The target is a PF07308 family protein from Fusobacteriaceae.

Target sequence: MTNNDVLRRVRYALRINDKAMMEVFKLGGMNISLEELTALLSKPEDENFKTCNNKTLDVFLSGLITYKRGPQKNAPEKTEEVPNNKNINNYILRKLKIALAFRSEDMIDAFKTGGINMSESELSAIFRRPDHKNYREAGDKYVRVFIKGITELFRGEK

Starting binder: QSASERAEEERREFREFLENLAEDLKVWAKEMSPKEARKRLERALEFYRELRREREEEEEEEEED

This is the structural model for those sequences.
Amino acid sequence: MTNNDVLRRVRYALRINDKAMMEVFKLGGMNISLEELTALLSKPEDENFKTCNNKTLDVFLSGLITYKRGPQKNAPEKTEEVPNNKNINNYILRKLKIALAFRSEDMIDAFKTGGINMSESELSAIFRRPDHKNYREAGDKYVRVFIKGITELFRGEK
Amino acid sequence: QSASERAEEERREFREFLENLAEDLKVWAKEMSPKEARKRLERALEFYRELRREREEEEEEEEED
């Protein structure tokens, strides 16, 4: 699962159109054109494809927090370093949790809806700092399942 | 969940997909060539079908276990 896949799937789950996507990137500190957005949303076989690196994904996720929750009045300006490829999945899950204002039980419910039964201790391990002895690296499956879960929750009306 | 309820849910989901797409279509009509806009439309439909296919495959796997 690539960062480009994360963009496309989160965009769909949250019903974010092209104009809103560009606003999200702007809120995260990157002014992108419609052409650049199209390239980020394209597939690798497309001539115009643009790889979404970890920094670009961080800009999107940070902008999404502001887009969904508004400016952070007392938020520290200190940004976490953009994680390496080993830790990017944990970072994605953490940023989405913040953007959606999810509590631990909301996270667990989204994972269950997507097909993974998650305990609170497993979730806590995923959100620890990478240097913690009980830190648990989240695989690509966890990100895919979580995004599937929120897609079903936000778009599957009962 | 009955087949009728699944069909109604799928119809609702597709309607919502089309409604979200309508706003983008307005932008594409203004800002893109017809060739570029057609490509975006094809990719949007392909993505939607891919998500539907993945859901069906995962449901089949769950039933096997």
């Amino acid at each position: 699962m690539t960062n480009n896949d994360v963009l496309r799937r989160v965009r769909y789950a949250l019903r974010i159109n092209d104009k809103a996507m560009m606003e999200v990137f702007k809120l995260g500190g990157m002014n992108i054109s419609l052409e650049e957005l199209t390239a980020l949303l394209s597939k690798p076989e497309d001539e115009n494809f643009k790889t979404c690196n970890n920094k670009t994904l961080d800009v999107f996720l940070s902008g999404l927090i502001t887009y969904k929750r508004g400016p952070q009045k007392n938020a520290p300006e200190k940004t976490e370093e953009v994680p390496n490829n080993k830790n990017i999945n944990n970072y994605i899950l953490r940023k989405l949790k913040i953007a959606l204002a999810f509590r631990s039980e909301d996270m667990i419910d989204a994972f269950k809806t997507g097909g993974i039964n998650m305990s609170e201790s497993e979730l806590s391990a995923i959100f620890r700092r990478p240097d913690h002895k009980n830190y648990r690296e989240a695989g690509d499956k966890y990100v895919r399942v979580f995004i599937k879960g929120i897609t079903e929750l936000f778009r599957g009306e009962k | 969940q009955s087949a009728s309820e699944r069909a109604e849910e799928e119809r609702r989901e597709f309607r919502e997909f089309l409604e979200n797409l309508a706003e983008d279509l307005k932008v594409w009509a203004k800002e893109m060539s017809p060739k570029e806009a057609r490509k975006r439309l094809e990719r949007a439909l392909e993505f939607y079908r891919e998500l539907r296919r993945e859901r069906e495959e995962e449901e089949e796997e769950e039933e096997e276990d």

All structures and outcomes here are computed rather than measured, with each change judged by its predicted effect on the interface.

Round one is R40E. The binder's Arg40, on helix 2, forms a salt bridge with the target's Asp18 and hydrogen-bonds to Thr38, while sitting near the like-charged Arg11. The swap is predicted to destabilize the complex severely. The binder shifts to a different pose, where Glu40 pairs with Arg11 but lies close to Asp18. Reversing the charge probably trades one repulsion for another, and the Thr38 contact is lost too.

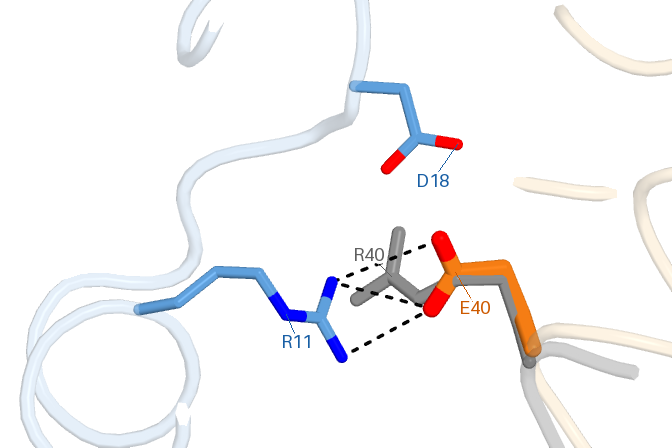
R40E near target Arg11 and Asp18, with the old binder laid onto the new pose; the old side chain is gray, the new one orange and target residues blue. Throughout, dashed lines are the polar contacts of just the one model drawn; the text follows the consensus of the predictions, so the two can differ.

Round two pairs E23M with E62D. Glu23, on helix 1, only grazes the target's Asn17, and Glu62, on helix 2, brushes Gly115. Predicted binding is weaker. Met23 settles against Asn17 and Asp62 has no lasting partner, small changes that do not explain the decline.

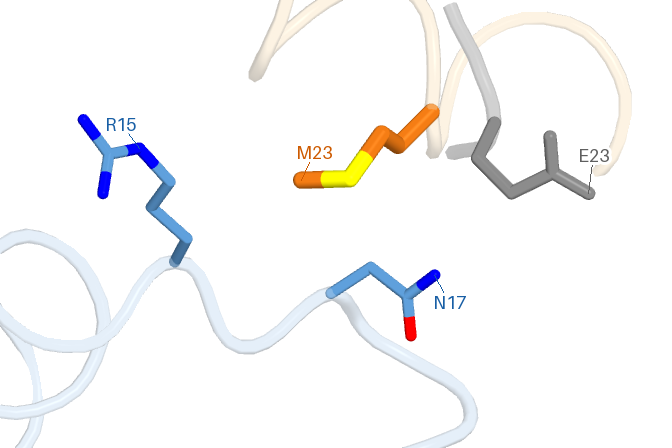
E23M with target Arg15 and Asn17.

Round three, E16D, shortens a helix 1 side chain that forms a salt bridge with the target's Arg15. The modelled interface improves, and this design becomes the incumbent. Asp16 keeps that bridge and adds one to Arg155, so the shorter side chain seems to put its charge where both target arginines can share it.

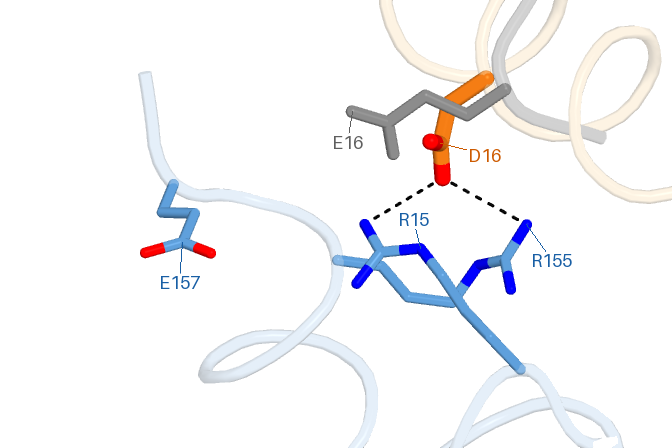
E16D with target Arg15, Arg155 and Glu157.

In round four, E31D and K39P alter a glutamate resting on the target's Leu34 and a lysine paired with its Asp46. Predicted binding is far weaker, with no reliable placement of the binder. Proline removes the charge and may disrupt helix 2, while aspartate has less reach toward Leu34. Either could be responsible.

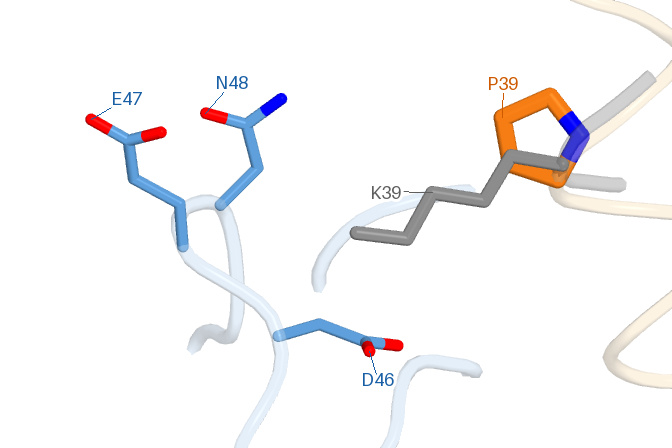
K39P with target Asp46, Glu47 and Asn48.

Round five combines E23T and E46Q. Glu23 lies lightly against the target's Asn17, and Glu46, on helix 2, forms a salt bridge with its Lys43. The modelled interface deteriorates sharply, leaving the binder's position uncertain. Neutral glutamine cannot keep the bridge, and threonine is a poorer helix former, but their effects cannot be separated.

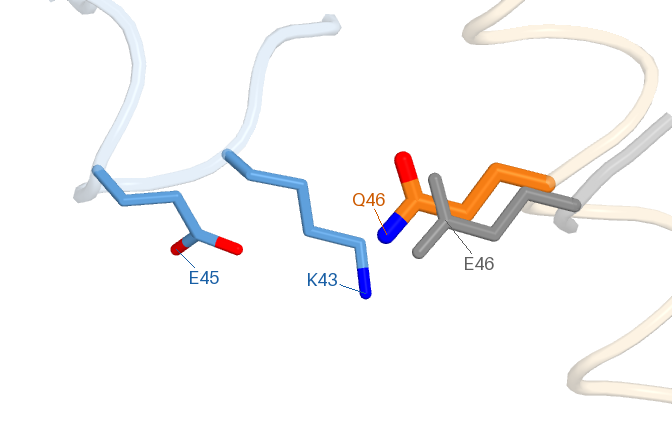
E46Q with target Lys43 and Glu45.

Round six tries R40V on the arginine that engages the target's Asp18 and Thr38. This is predicted to destabilize the complex greatly, and no dependable pose emerges. Valine is short, branched and nonpolar, probably a poor fit for a site lined with charged and hydrogen-bonding groups.

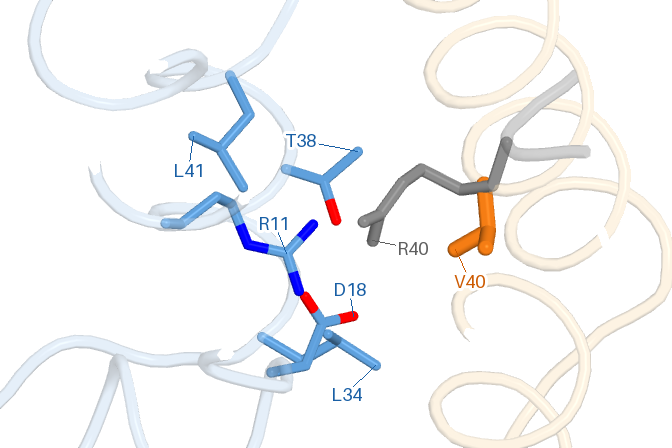
R40V with target Arg11, Asp18, Leu34, Thr38 and Leu41.

Round seven is L51M, at a helix 2 leucine that lies against the target's Tyr12. Predicted binding is essentially unchanged, so the incumbent stays. Met51 covers the same ring, suggesting that either greasy side chain serves.

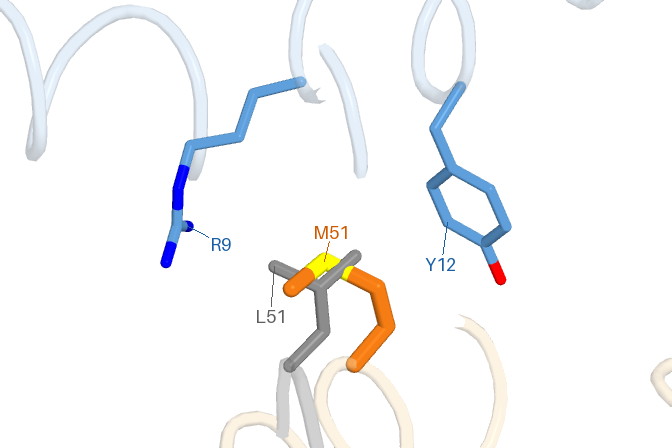
L51M with target Arg9 and Tyr12.

Round eight brings F17L, M32F, R40M and L51I. Phe17 skims the target's Tyr12 and Arg155, Met32 in the binder's loop rests on Leu34, Arg40 holds Asp18 and Thr38, and Leu51 covers Tyr12. The modelled interface deteriorates badly, and the binder finds no settled position. Losing Arg40's polar contacts is a plausible cause, given the earlier rounds, though the other swaps may contribute.

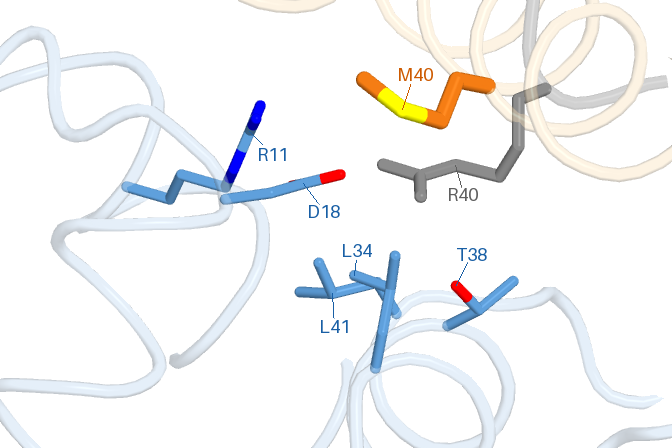
R40M with target Arg11, Asp18, Leu34, Thr38 and Leu41.

In round nine, V27E changes a helix 1 valine that leans on the target's Lys19. Predicted binding is much weaker. Glu27 forms no salt bridge with that lysine and only grazes Met22 and Leu34. A carboxylate is probably unwelcome beside those hydrophobic residues and the target's acidic Asp18.

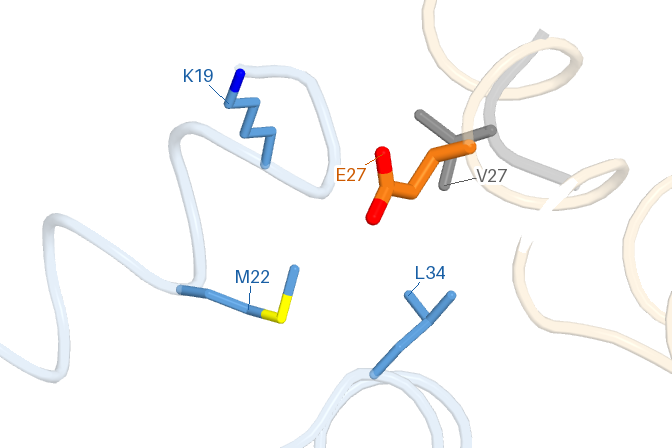
V27E with target Lys19, Met22 and Leu34.

Round ten joins N20V and E58S. Asn20, on helix 1, sits against the target's Arg15, while Glu58, on helix 2, forms salt bridges with Arg144 and Lys148. The pair is predicted to stabilize the complex, and both swaps carry forward.

Val20 touches Asn17 as well as Arg15, whereas Ser58 gives up the bridges and hardly reaches Lys148. Elsewhere, the binder's Glu9 takes over from Asp16 in pairing with Arg155, and its Glu13 gains a hydrogen bond to the target's Tyr12. A better seating of helix 1 may explain the gain, but neither swap is tested alone.

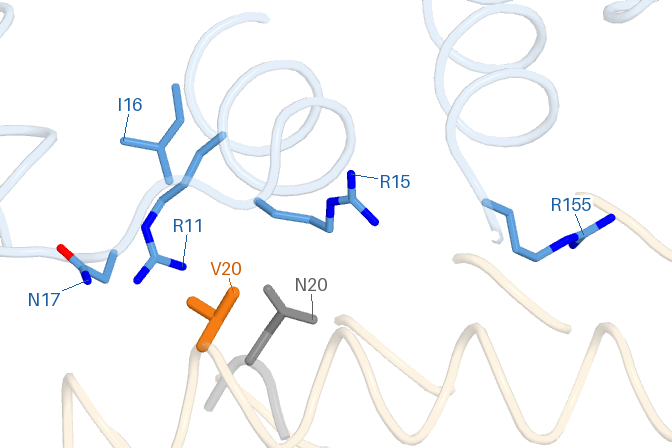
N20V with target Arg11, Arg15, Ile16, Asn17 and Arg155.

Round eleven tests K35E and Y48F, both on helix 2. Lys35 has no regular partner, and Tyr48 lies against the target's Tyr12. The modelled interface deteriorates. Phe48 keeps the ring contact and Glu35 remains free, but the binder loses the links from Glu9 to Arg155 and from Glu13 to Tyr12. The cost may therefore be indirect, and could come from either swap.

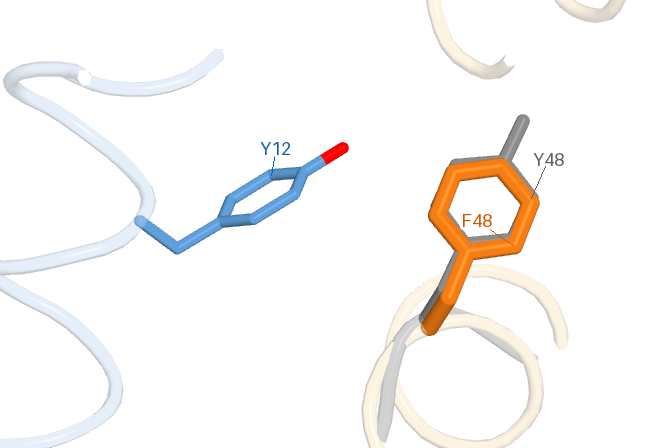
Y48F with target Tyr12.

Round twelve makes V27L and L45I. In the incumbent, Val27 just reaches the target's Leu34, and Leu45 has no steady contact with the target. Predicted binding holds level, and neither swap is kept. Leu27 fits against Asp18 and Leu34, while Ile45 stays out of contact. There appears to be room for a larger hydrophobic residue at 27, though this pair gains nothing overall.

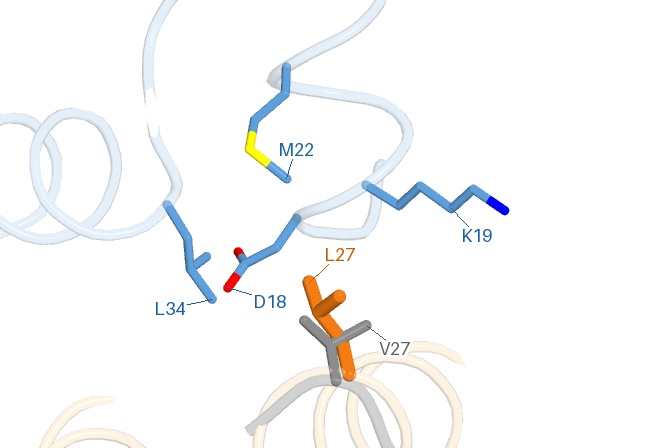
V27L with target Asp18, Lys19, Met22 and Leu34.

Round thirteen combines D16Q, L51M, R55E and E62K. Asp16 pairs with the target's Arg15, and Leu51 covers Tyr12. Arg55 rests on Lys148 and Glu152 near the like-charged Arg155, and Glu62 brushes Gly114, Gly115 and Lys148. The modelled interface is about as good as before, and the incumbent stands.

Gln16 touches Arg15 without a salt bridge, Glu55 lets go of the target, and the binder's Glu9 loses Arg155. In return, Met51 reaches Arg9, and Lys62 bonds to Glu152 and the backbone of Thr113. The gains and losses may simply cancel.

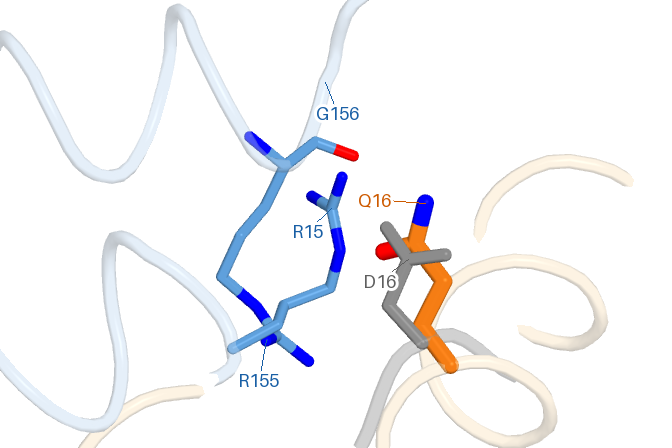
D16Q with target Arg15, Arg155 and Gly156.

Round fourteen applies L51M alone to the current incumbent, whose Leu51 still rests on the target's Tyr12. Predicted binding hardly moves, so leucine stays. Methionine again keeps the tyrosine contact and adds none, while the binder's Glu9 packs less against Arg155.

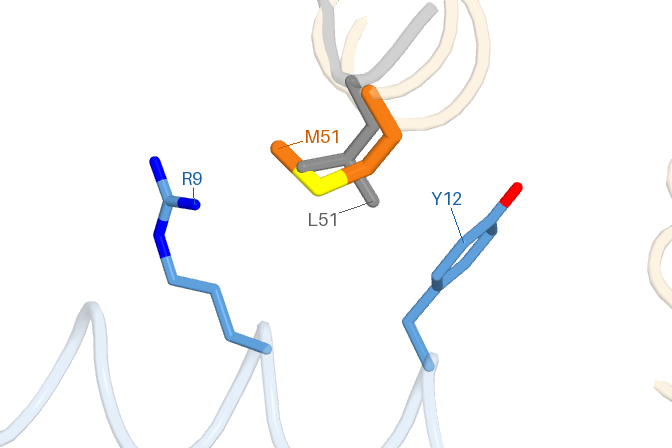
L51M with target Arg9 and Tyr12.

Round fifteen brings together R12L, E13D, V27L and L51M. On helix 1, the binder's Arg12 skims the target's Gly156, Glu13 bonds to Tyr12 and Arg155, and Val27 grazes Leu34. On helix 2, Leu51 covers Tyr12. Predicted binding is stronger, and all four swaps enter the incumbent.

Leu12 lies against Gly156 and Lys158. Asp13 keeps the glutamate's bonds and adds a backbone hydrogen bond with Arg155. Leu27 spans Asp18, Lys19 and Leu34, and Met51 touches Arg9 as well as Tyr12. The binder's Arg15 also bonds to the backbone of Glu157, and its Ser58 to Lys148, though its Glu9 releases Arg155. Since V27L and L51M made no difference in earlier settings, a closer fit against the target's C-terminal tail is a likely explanation, but no single swap can be credited.

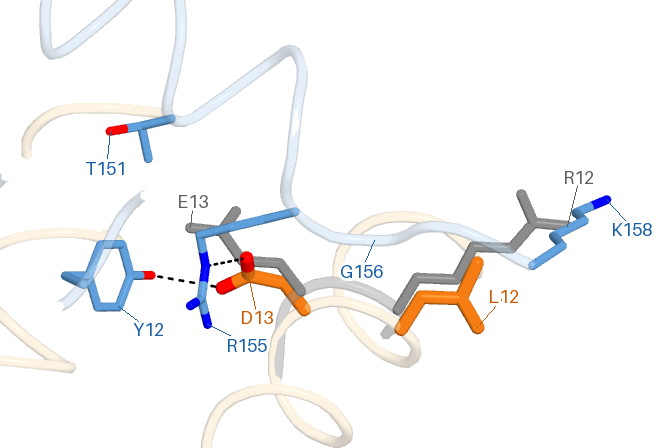
E13D and R12L with target Tyr12, Thr151, Arg155, Gly156 and Lys158.

Round sixteen tries V20F and D24H. Val20 sits against the target's Arg15 and Asn17. Asp24, one helical turn along, forms a salt bridge with Arg11, touches Asn17 and hydrogen-bonds to the backbone of Asp18, despite their shared charge. The swaps are predicted to destabilize the complex heavily, with no credible pose. Phenylalanine may be too bulky, and histidine lacks the negative charge that pairs with Arg11.

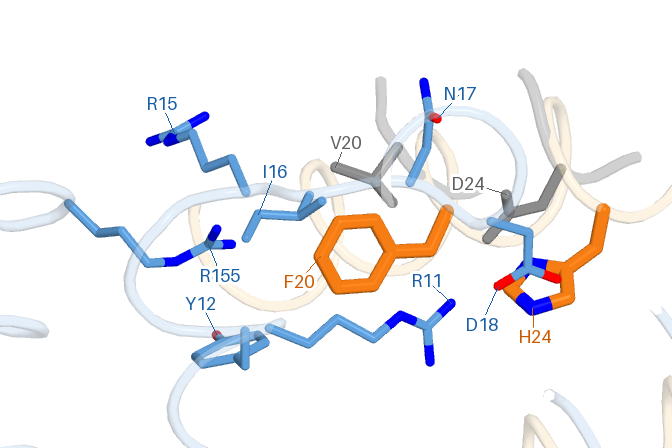
D24H and V20F with target Arg11, Tyr12, Arg15, Ile16, Asn17, Asp18 and Arg155.

Round seventeen makes E8I, E19A, D24N and R40V. Glu8 brushes the target's Lys158 and Glu19 has no stable partner, while Asp24 and Arg40 both work the patch around Arg11 and Asp18. The modelled interface deteriorates drastically, and the binder cannot be placed with confidence. R40V did comparable damage alone, so this says little about asparagine at 24.

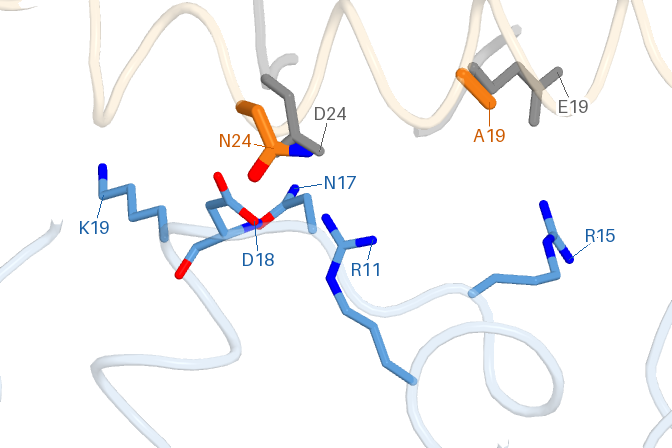
D24N and E19A with target Arg11, Arg15, Asn17, Asp18 and Lys19, the variant laid onto the earlier design's pose.

Round eighteen pairs E19Q, at a glutamate that stays clear of the target, with D24R, at the aspartate bound to the target's Arg11 and Asp18 backbone. Predicted binding is far weaker, again without a trustworthy pose. Arg24 would bring a long, positive side chain up to Arg11, making it the likelier cause.

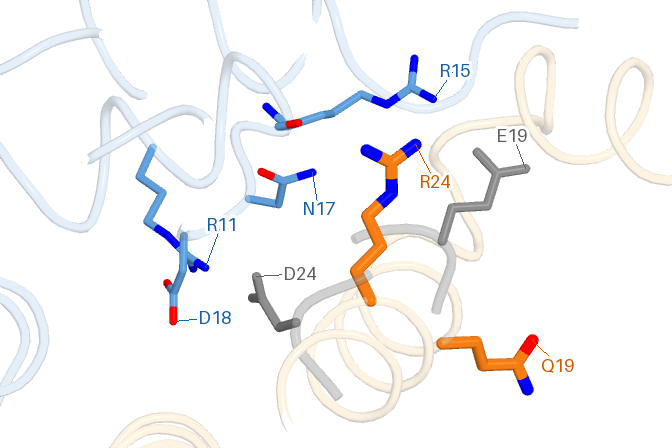
D24R and E19Q with target Arg11, Arg15, Asn17 and Asp18, the variant laid onto the earlier design's pose.

Round nineteen combines M32Y and R40H. Met32 rests on the target's Leu34, and Arg40 bonds to Asp18 and Thr38. The modelled interface neither improves nor deteriorates appreciably, and the incumbent remains. His40 touches Thr38 but has neither the Asp18 bridge nor the repulsion from Arg11. Tyr32 stays on Leu34 and hydrogen-bonds to its backbone and to Thr38, which may compensate. Arginine is thus replaceable, at least in this combination.

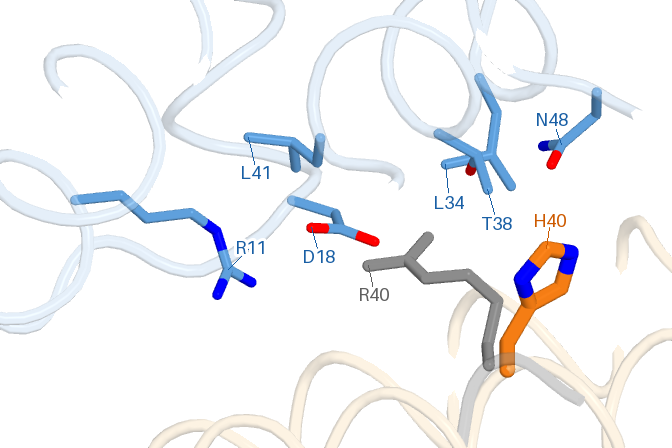
R40H with target Arg11, Asp18, Leu34, Thr38, Leu41 and Asn48.

The best design is the one from round fifteen, carrying R12L, E13D, E16D, N20V, V27L, L51M and E58S. Its predicted binding is far stronger than the starting binder's, and its interface is modelled with confidence.

Final binder: QSASERAEEERLDFRDFLEVLAEDLKLWAKEMSPKEARKRLERALEFYREMRREREESEEEEEED

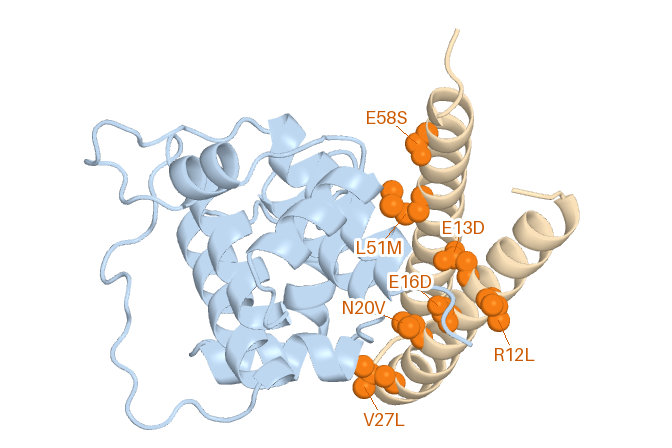
The whole final complex, with the target pale blue, the binder pale orange and side chains that differ from the start as orange spheres.

The predictions favor a binder that meets this target's arginines with short acidic side chains on helix 1: Asp13 at the target's Arg155, Asp16 beside Arg15, and Asp24 at Arg11 and the Asp18 backbone. Every variant that replaced Asp24 fared far worse, although each carried other swaps. Aliphatic residues suit binder positions 12, 20 and 27, facing the target's tail, its Arg15 to Asn17 stretch and its Leu34, respectively.

On helix 2, the favored design surrounds the target's Tyr12 with Phe47, Tyr48 and methionine at 51, where leucine does about as well. Its Glu46 and Glu54 pair with the target's Lys43 and Arg9. Position 40 is best left as arginine, reaching the target's Asp18 and Thr38, with histidine tolerated alongside Tyr32.

The clearest things to avoid are glutamate at 27 and glutamate or valine at 40. On the less direct evidence of combined swaps, the predictions also discourage removing the acid at 24 or 46, placing a bulky ring at 20, and putting proline into helix 2.